Side-chain replacements in a minibinder against a bdelloid PfkB domain protein

The site on this target, a carbohydrate kinase PfkB domain-containing protein from Bdelloidea, posed a problem of mixed chemistry. Across a helix and its neighboring loops and strands, isoleucines lay among lysines, asparagines and aspartates. A binder to such a surface has to cover nonpolar groups while leaving polar ones access to water or a hydrogen-bonding partner.

Target sequence: MNNCEDDKIRSGLIASGSILVDYIITINDWPMENCTSFIQREVKMTSGGAPYNIVKNLQLMKVDFPLSLVGLIGNDSNGKWIINDCIKSNIDITKLEIIKDSIPTSCTYVMAVENTNRRTFFHQQGTNGLLDEKHFDFYKTNAKLFYLGPLTQLNKLDQFNNERTNASRTLEKALLFGLETIVDFSSGKNLNYSQIAKSSLPFIDHLIINETEAGFIFNKILTSDNLTEIKQIANQLIDLGVRKSVTIHFSEGAILITKDKKIFSQGSIILPDNFIKSSVGAGDAFVSGIIYGIHQQWTFDKTLQLAVCVAAMSLSDESSTDGIKNIQQCLDLQRFGFRKLNI

Starting sequence of the 92-residue minibinder: MEELIEELKRFAKDEVYKYSSDRNDPKLFTVKAYAERAAELLSEGEFEKAKETVEWMLIFIKFNWEGIPPYEEMAKDFKEFAKYMIEKIKEL

The two are predicted to dock like this:
């Protein structure tokens, strides 16, 4: 019996997974052990974690659909920082749970060596380690899309219970409530990477990963200079159960394969060197563009064009999100031209 | 309209802490932050967004306060305030 109120038009994104504060600390050089290095400027606090960055990007892009962040934060000053940031950004945090215990809000200290791309990360998992299937309630939602990520770097959600991860059960629940599911993975090594990924594939409508993560799923090293192998792996992911599309993105562009095996590709924007400040957040920006195109039911070629433009715009700032501008301003970066992909 | 703005500011300053003076409690801070944001939006003429902000306050209280002492006892008052403000903003 289908009791859905499905004649009404769905709108909006629920995003969940890793939610944290990033502390950006610029140092003059990486110190030898037991030596001093010097902080060069005021420590910057920014949003961190893919779901948080994605909703911030979409807000900055000026989308007209609801943006909801669901997950766990601590009862501390970092939790208050996230609350204030989201409220001022018009992000719906009504179902962001504040953990009563003394477990701290997740955070990362990013040691950035000045005038280089060298970044070292010191991560406190905190409340993100408690995120589990029970924290997701899709009752009475009108949301269109559910983003969960990044898989393989969550704690309880990546754990197996009765031969399936808790994340796979969460994704299945979202599908049963009529949401379309979008997932990405982490580039961090995990001994169970392939098993964790494969558990969720049948419940993912749109999988968006980079070439390194695609390689990890199949226990191989995959590089962007082998587009034939990238297409083969994307095709294998479809065959393993991804329901609608697989997108593999890399610095030169992206390849998307649909369930019915149609192939789309898009080269990245050719930016002048003086435009580029940092590549941090470019992956999340790319995913944000894909989410917008999917939400608006755009064609995949138009969706990919936006995604590479949003990723390019993110390169204009040292933070993950502060460089993002509205959709038309992102699209204007097409004026610099696209790289050609040899597919 | 100025009267609603002042009611929201007074709520955020004083009434949120009626049952607990812990200014570092993030659950109280969140309700305070919603009220302050709604007042800001009203002063900018953003009436629909201000109403939505107060609606989010109401949902947050239901999700994060009900069934959890000591918040459960104060939730009734603050939900009534939120409902009152939603109706008053609709009249603008």
């Amino acid at each position: 019996m289908n009791n859905c109120e499905d004649d009404k038009i769905r709108s909006g994104l629920i995003a969940s997974g890793s939610i944290l504060v990033d502390y950006i600390i610029t140092i003059n050089d990486w110190p030898m052990e037991n030596c001093t290095s010097f902080i060069q400027r005021e420590v910057k606090m920014t949003s961190g974690g893919a779901p948080y960055n994605i909703v911030k990007n979409l807000q900055l892009m000026k989308v007209d659909f609801p943006l909801s962040l669901v997950g766990l934060i601590g009862n501390d000053s970092n939790g208050k920082w996230i609350i204030n940031d989201c409220i001022k950004s018009n992000i719906d945090i009504t179902k962001l749970e504040i953990i009563k215990d003394s477990i701290p809000t997740s955070c990362t200290y990013v040691m950035a060596v000045e005038n280089t791309n060298r970044r070292t990360f010191f991560h406190q998992q905190g409340t993100n380690g408690l995120l589990d299937e029970k924290h997701f309630d899709f009752y009475k939602t009108n949301a269109k899309l559910f983003y969960l990520g990044p898989l393989t770097q969550l704690n309880k959600l990546d754990q197996f219970n009765n031969e399936r991860t808790n994340a796979s059960r969460t994704l299945e629940k979202a599908l049963l409530f009529g949401l379309e599911t979008i997932v990405d993975f982490s580039s961090g090594k995990n001994l169970n990477y392939s098993q964790i990924a494969k558990s969720s594939l049948p419940f993912i409508d749109h999988l968006i990963i980079n070439e390194t993560e695609a390689g990890f799923i199949f226990n191989k090293i995959l590089t962007s200079d082998n587009l034939t192998e990238i297409k083969q792996i994307a095709n294998q992911l479809i065959d393993l159960g991804v329901r609608k599309s697989v997108t593999i993105h890399f610095s030169e562009g992206a390849i998307l394969i649909t369930k019915d095996k149609k192939i789309f590709s898009q080269g990245s924007i050719i930016l002048p060197d003086n435009f580029i400040k940092s590549s941090v957040g470019a992956g999340d920006a790319f995913v944000s563009g894909i989410i917008y195109g999917i939400h608006q039911q755009w064609t995949f070629d138009k969706t990919l064009q936006l995604a590479v433009c949003v990723a390019a715009m993110s390169l204009s700032d040292e933070s993950s999100t502060d460089g993002i501008k509205n959709i038309q301003q992102c699209l204007d970066l097409q004026r610099f031209g696209f790289r050609k992909l040899n597919i | 309209m100025e009267e609603l703005i002042e009611e929201l500011k007074r709520f955020a300053k004083d009434e949120v802490y009626k049952y607990s003076s812990d200014r570092n409690d993030p659950k109280l801070f969140t309700v305070k932050a919603y009220a302050e944001r709604a007042a800001e939006l009203l002063s900018e003429g953003e009436f629909e967004k201000a109403k939505e902000t107060v609606e989010w306050m109401l949902i947050f209280i239901k999700f994060n306060w009900e069934g959890i002492p000591p918040y459960e006892e104060m939730a009734k008052d603050f939900k009534e305030f939120a409902k009152y403000m939603i109706e008053k903003i609709k009249e603008l």

All complex structures and all effects on binding were computed, not measured. Each variant was made from, and compared with, the best design up to that point, called the parent. Every replacement was in the binder.

The starting design met the target mainly through two helices. On binder helix 2, Phe29, Thr30, Tyr34 and Arg37 lay along the target helix bearing Lys80, Ile83, Asn84 and Ile87, while Pro26 and Lys27 reached target Ile98. On binder helix 3, Trp56, Ile59, Phe60, Phe63 and Asn64 followed the target segment from Asn90 to Ile98.

Phe29Ile + Arg37Lys ranked far worse than the starting design. In the parent, Phe29 rested against target Lys80, Ile83 and Asn84, and Arg37 contacted target Ile87 and hydrogen-bonded to Asn90. The variant could not be placed reliably on the target. Both replacements preserved the broad chemical class, which suggested that shape mattered, but their effects could not be separated.

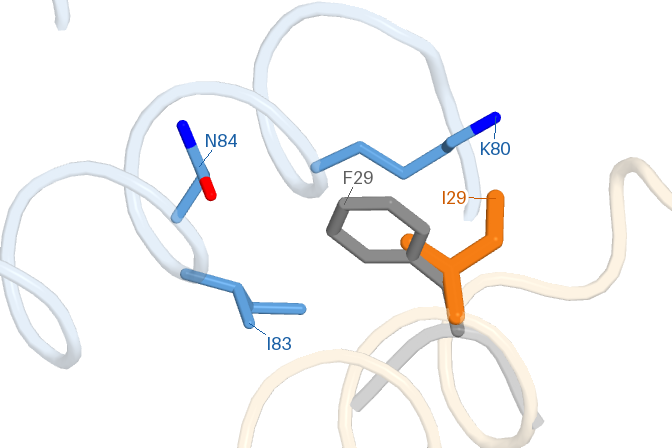
Phe29Ile, with the variant laid onto the parent's pose beside target Lys80, Ile83 and Asn84, showing the old side chain in gray, the new one in orange and target residues in blue. Here and below, any dashes link polar atoms that lie close in one sampled model; the text counts only contacts that most of the models share.

Thr30Lys scored far below the parent. The small threonine on helix 2 had sat against target Ile83, and with lysine the model found no dependable binding arrangement. A long, charged side chain was probably difficult to accommodate against this nonpolar patch.

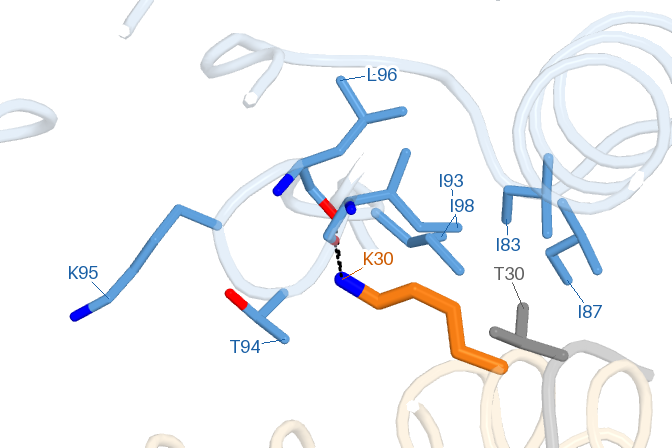
Thr30Lys with surrounding target residues, including Ile83, Ile87, Leu96 and Ile98.

Trp56Arg + Ile68Gln came out ahead in the prediction and became the parent. Trp56 on helix 3 had covered target Asn90, Ile91, Asp92 and Thr94. Arginine kept the contacts with Asp92 and Thr94 and formed a hydrogen bond to the backbone of Asn90, while binder loop residue 68 only grazed target Lys100 before and after. Elsewhere, binder Arg37 gained contact with target Lys88, including a hydrogen bond to its backbone, and some contacts with target Lys80 and Ile98 were lost. A positively charged hydrogen-bond donor plausibly suited this polar, aspartate-bearing loop, although neither replacement was made alone.

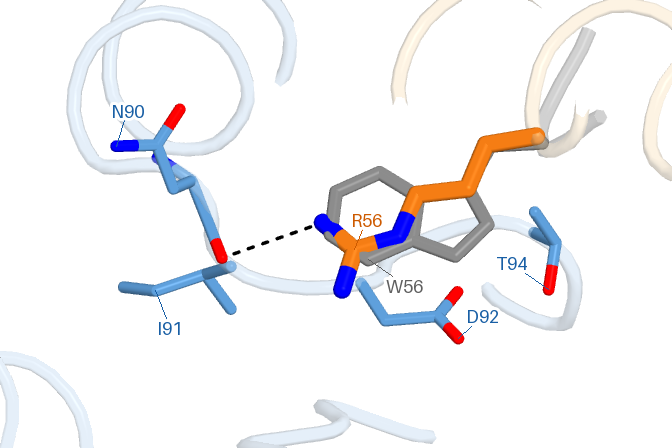
Trp56Arg beside target Asn90, Ile91, Asp92 and Thr94.

With Arg56Thr, the new parent became far less likely to bind, by the model. No reliable complex was predicted. Threonine was presumably too short to reproduce the arginine's bond to the target Asn90 backbone and its contacts with Asp92 and Thr94. Because Gln68 was still present, the result showed that position 56 mattered in its own right.

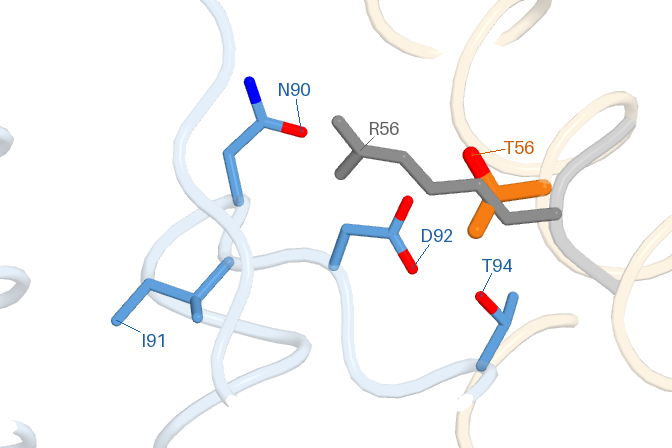
Arg56Thr beside target Asn90, Ile91, Asp92 and Thr94.

Phe29Leu + Phe63Ile was computed to be strongly unfavorable. In the parent, the Phe29 ring lay on the target helix and the Phe63 ring on target Lys95, whereas the variant's position on the target was uncertain. Branched aliphatic groups may have been poor substitutes for flat rings, but either replacement could have caused the loss.

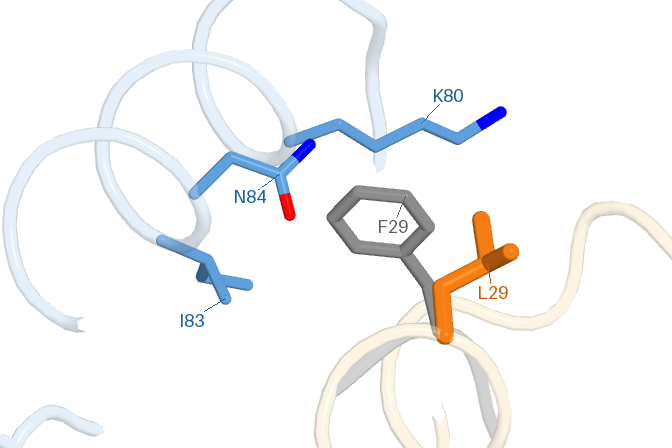
Phe29Leu next to target Lys80, Ile83 and Asn84.

Phe29Gly ranked worse than the parent. Without a side chain, position 29 lost its hold on target Lys80, Ile83 and Asn84 and made no consistent contact, and the hydrogen bond from binder Asn24 to target Lys80 also disappeared. The loss of covered surface was a likely cause, perhaps compounded by the low helix propensity of glycine.

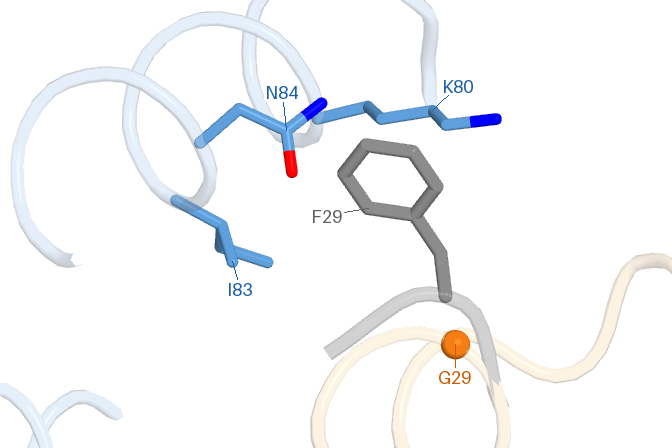
Phe29Gly next to target Lys80, Ile83 and Asn84.

Tyr34Ser came out far behind in the prediction. The tyrosine on helix 2 had leaned on target Ile87, and the serine variant yielded no trustworthy complex. Serine retained a hydroxyl group but lacked the ring, which probably supplied the reach and nonpolar surface needed to cover the isoleucine.

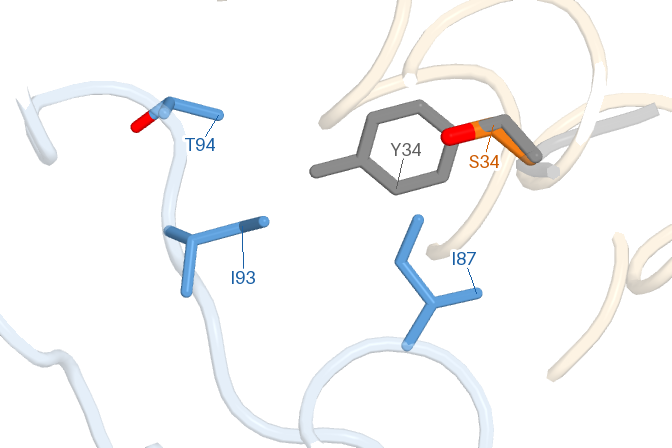
Tyr34Ser with target Ile87, Ile93 and Thr94.

Arg56Glu + Ile59Val scored below the parent. Glutamate only brushed target Asn90 and Thr94, giving up the arginine's hydrogen bond and its contact with target Asp92. Valine, one turn along helix 3, still met target Thr94 as isoleucine had. The contacts therefore pointed toward glutamate, which cannot donate that hydrogen bond and may have been repelled by the aspartate, but a contribution from valine was not excluded.

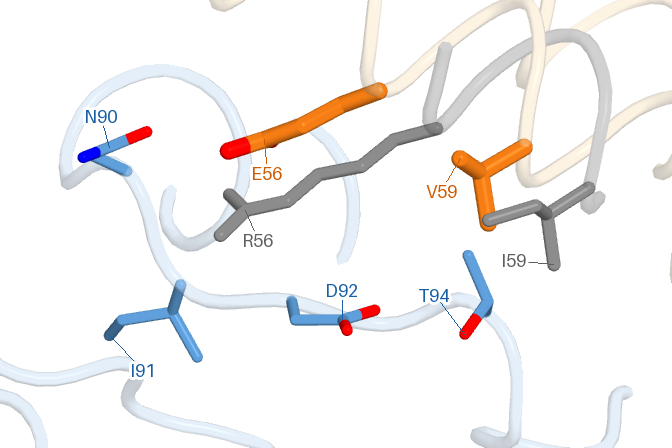
Arg56Glu + Ile59Val with target Asn90, Ile91, Asp92 and Thr94.

Ala33Trp ranked far worse. Alanine on helix 2 had made only glancing contact with target Asn84 and Ile87, and tryptophan left the model unable to settle on a complex. The space between the two helices was probably too narrow for an indole ring, so sparse contact did not necessarily mean spare room.

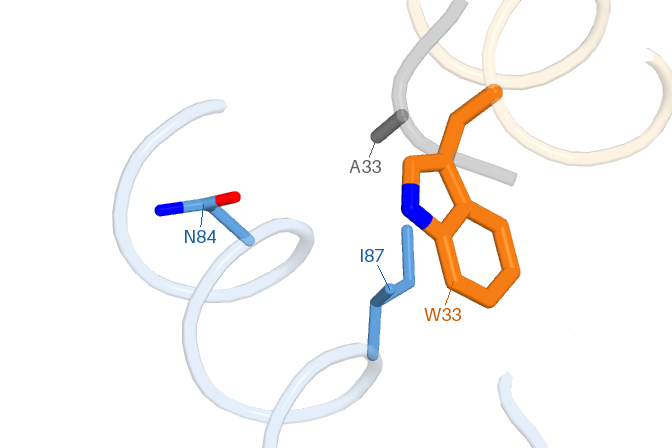
Ala33Trp with target Asn84 and Ile87.

By the model, Tyr34Glu was far less likely to bind than the parent. It removed the ring that had covered target Ile87 and, like serine, gave no reliable placement. Although longer than serine, glutamate offered a charged group to a hydrocarbon side chain. Together, the two variants suggested a need for a large, mostly nonpolar residue here.

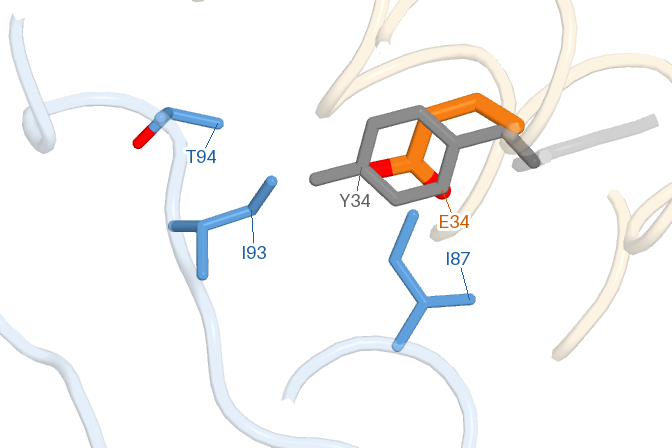
Tyr34Glu with target Ile87, Ile93 and Thr94.

Phe63Tyr scored about level with the parent and was not carried forward. Either ring on helix 3 rested on target Lys95. The added hydroxyl made no new contact and appeared to be tolerated without benefit.

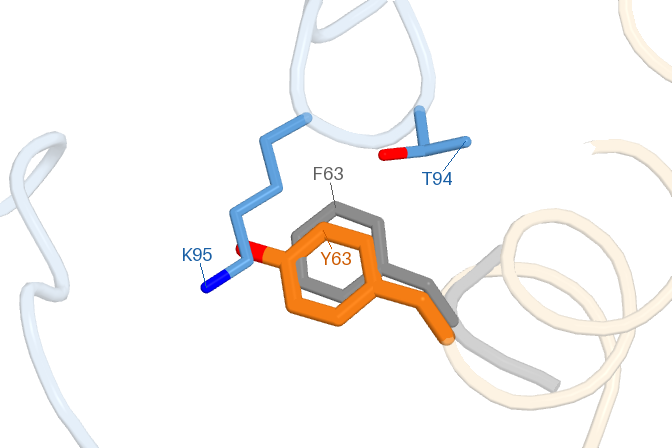
Phe63Tyr beside target Thr94 and Lys95.

Phe29Asp was computed to be unfavorable. Aspartate stayed against target Lys80 and formed a salt bridge with it, but no longer reached Ile83 or Asn84. New contacts also appeared between binder Tyr34 and target Ile93, and between binder Phe63 and target Glu97. These gains apparently did not repay the loss of the ring, in keeping with the modest worth of many surface ion pairs in water.

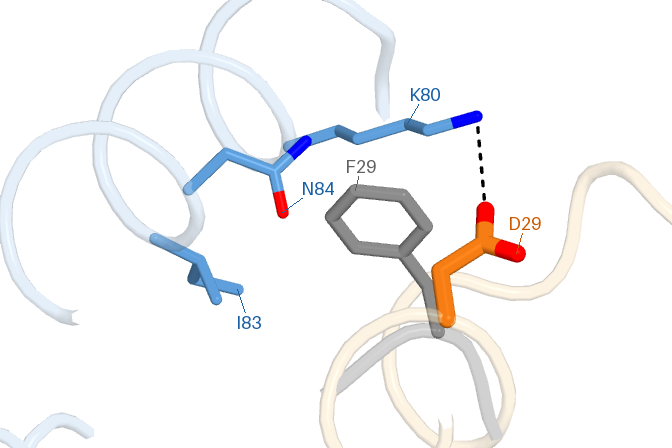
Phe29Asp next to target Lys80, Ile83 and Asn84.

The prediction put Phe29Met far behind the parent. Methionine retained only the contact with target Lys80. Further along the interface, binder Arg37 lost its contact with target Lys88 and its hydrogen bond to target Asn90, while binder Arg56 gained a bond to that asparagine. Like glycine and aspartate, methionine did not engage target Ile83 and Asn84, but the contacts did not clearly explain why its penalty was larger.

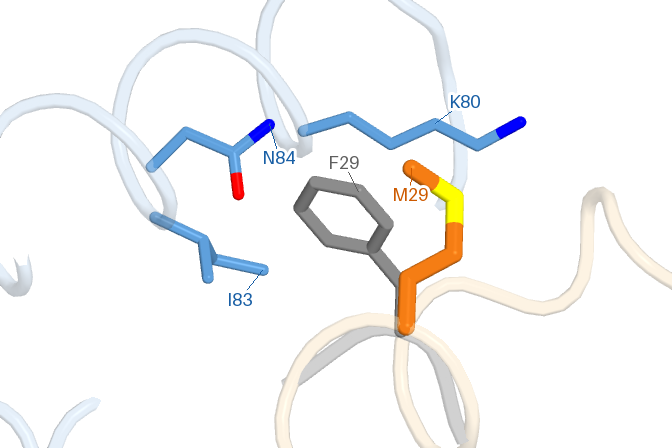
Phe29Met next to target Lys80, Ile83 and Asn84.

Arg37Trp ranked far better and became the parent. Tryptophan on helix 2 lay against target Ile87 and Lys88 as arginine had, but without the hydrogen bonds to Asn90 and the Lys88 backbone. Binder Asn24 exchanged its bond to target Lys80 for one from its own backbone to target Asn75. Binder Arg56 shifted its bond from the backbone of target Asn90 to the side chain and left target Thr94, which binder Phe63 now touched. The broad indole may have covered the isoleucine and the aliphatic part of the lysine more effectively, although the contacts alone did not account for the size of the gain.

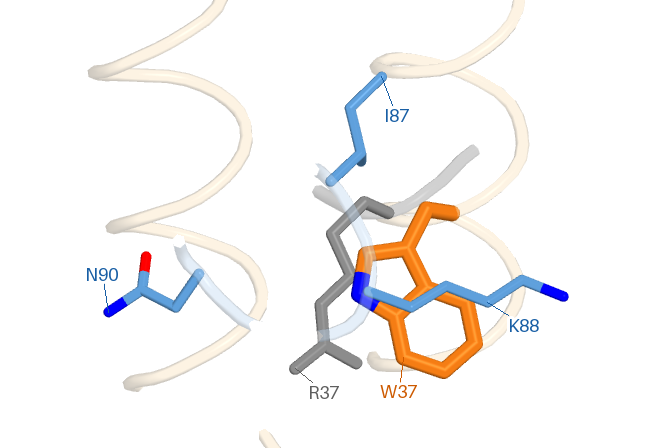
Arg37Trp with target Ile87, Lys88 and Asn90.

Pro26Leu scored above this parent and was retained. Proline, near the start of helix 2, had touched target Asn75, Ile98 and Lys100. Leucine kept Asn75 and Ile98, extended to target Gly79, Lys80 and Ile83, and hydrogen-bonded through its backbone to Asn75. Binder Lys27 regained target Ile98, and binder Trp37 formed hydrogen bonds to target Asn90 and the Ile87 backbone, while the newly acquired contacts of binder Arg56 and Phe63 were lost. Leucine probably helped by filling a nonpolar hollow between the target's helix and strand, and perhaps by providing the backbone NH that proline lacks.

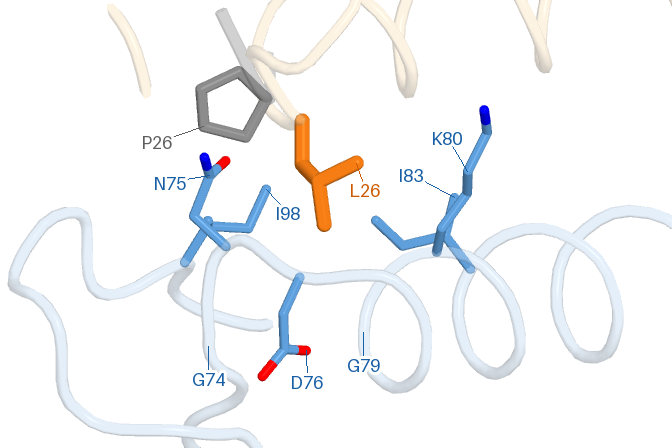
Pro26Leu with surrounding target residues, including Asn75, Gly79, Lys80, Ile83 and Ile98.

The best design overall carried Pro26Leu + Arg37Trp + Trp56Arg + Ile68Gln. It ranked far better than the starting design, and its interface was predicted with confidence. That interface also included a salt bridge from binder Asp25 and a hydrogen bond from binder Tyr71, both to target Lys100.

Final sequence: MEELIEELKRFAKDEVYKYSSDRNDLKLFTVKAYAEWAAELLSEGEFEKAKETVERMLIFIKFNWEGQPPYEEMAKDFKEFAKYMIEKIKEL

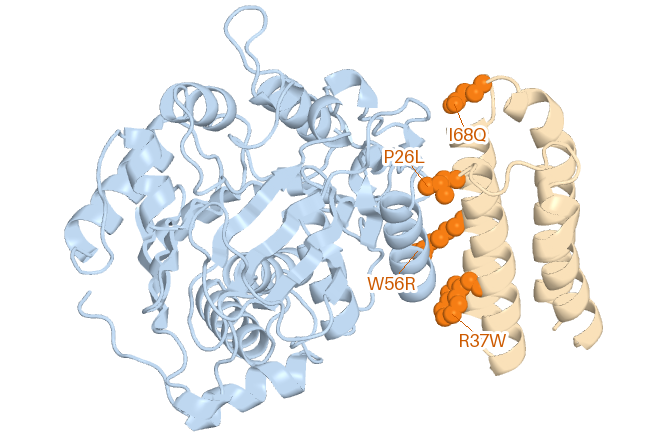
The whole final complex, with the target in pale blue, the binder in pale orange and the side chains that differ from the start as orange spheres.

Taken together, the predictions favored a binder whose helix 2 laid large, mostly nonpolar side chains along the target helix. These were leucine at 26 against target Ile83 and Ile98, phenylalanine at 29 across target Lys80, Ile83 and Asn84, tyrosine at 34 on target Ile87, and tryptophan at 37 over target Ile87 and Lys88. Between them, the small binder residues Thr30 and Ala33 were preferred to the larger ones tried. On helix 3, the predictions favored arginine at 56, a long hydrogen-bond donor facing target Asn90 and Asp92. Binder Ile59 and Phe60 covered target Thr94, and either phenylalanine or tyrosine served at 63. The changes to avoid, by the model, were removing the ring at 29 or 34, even in exchange for a salt bridge at 29, placing a long charged residue at 30 or a bulky one at 33, and making 56 short or, less certainly, acidic.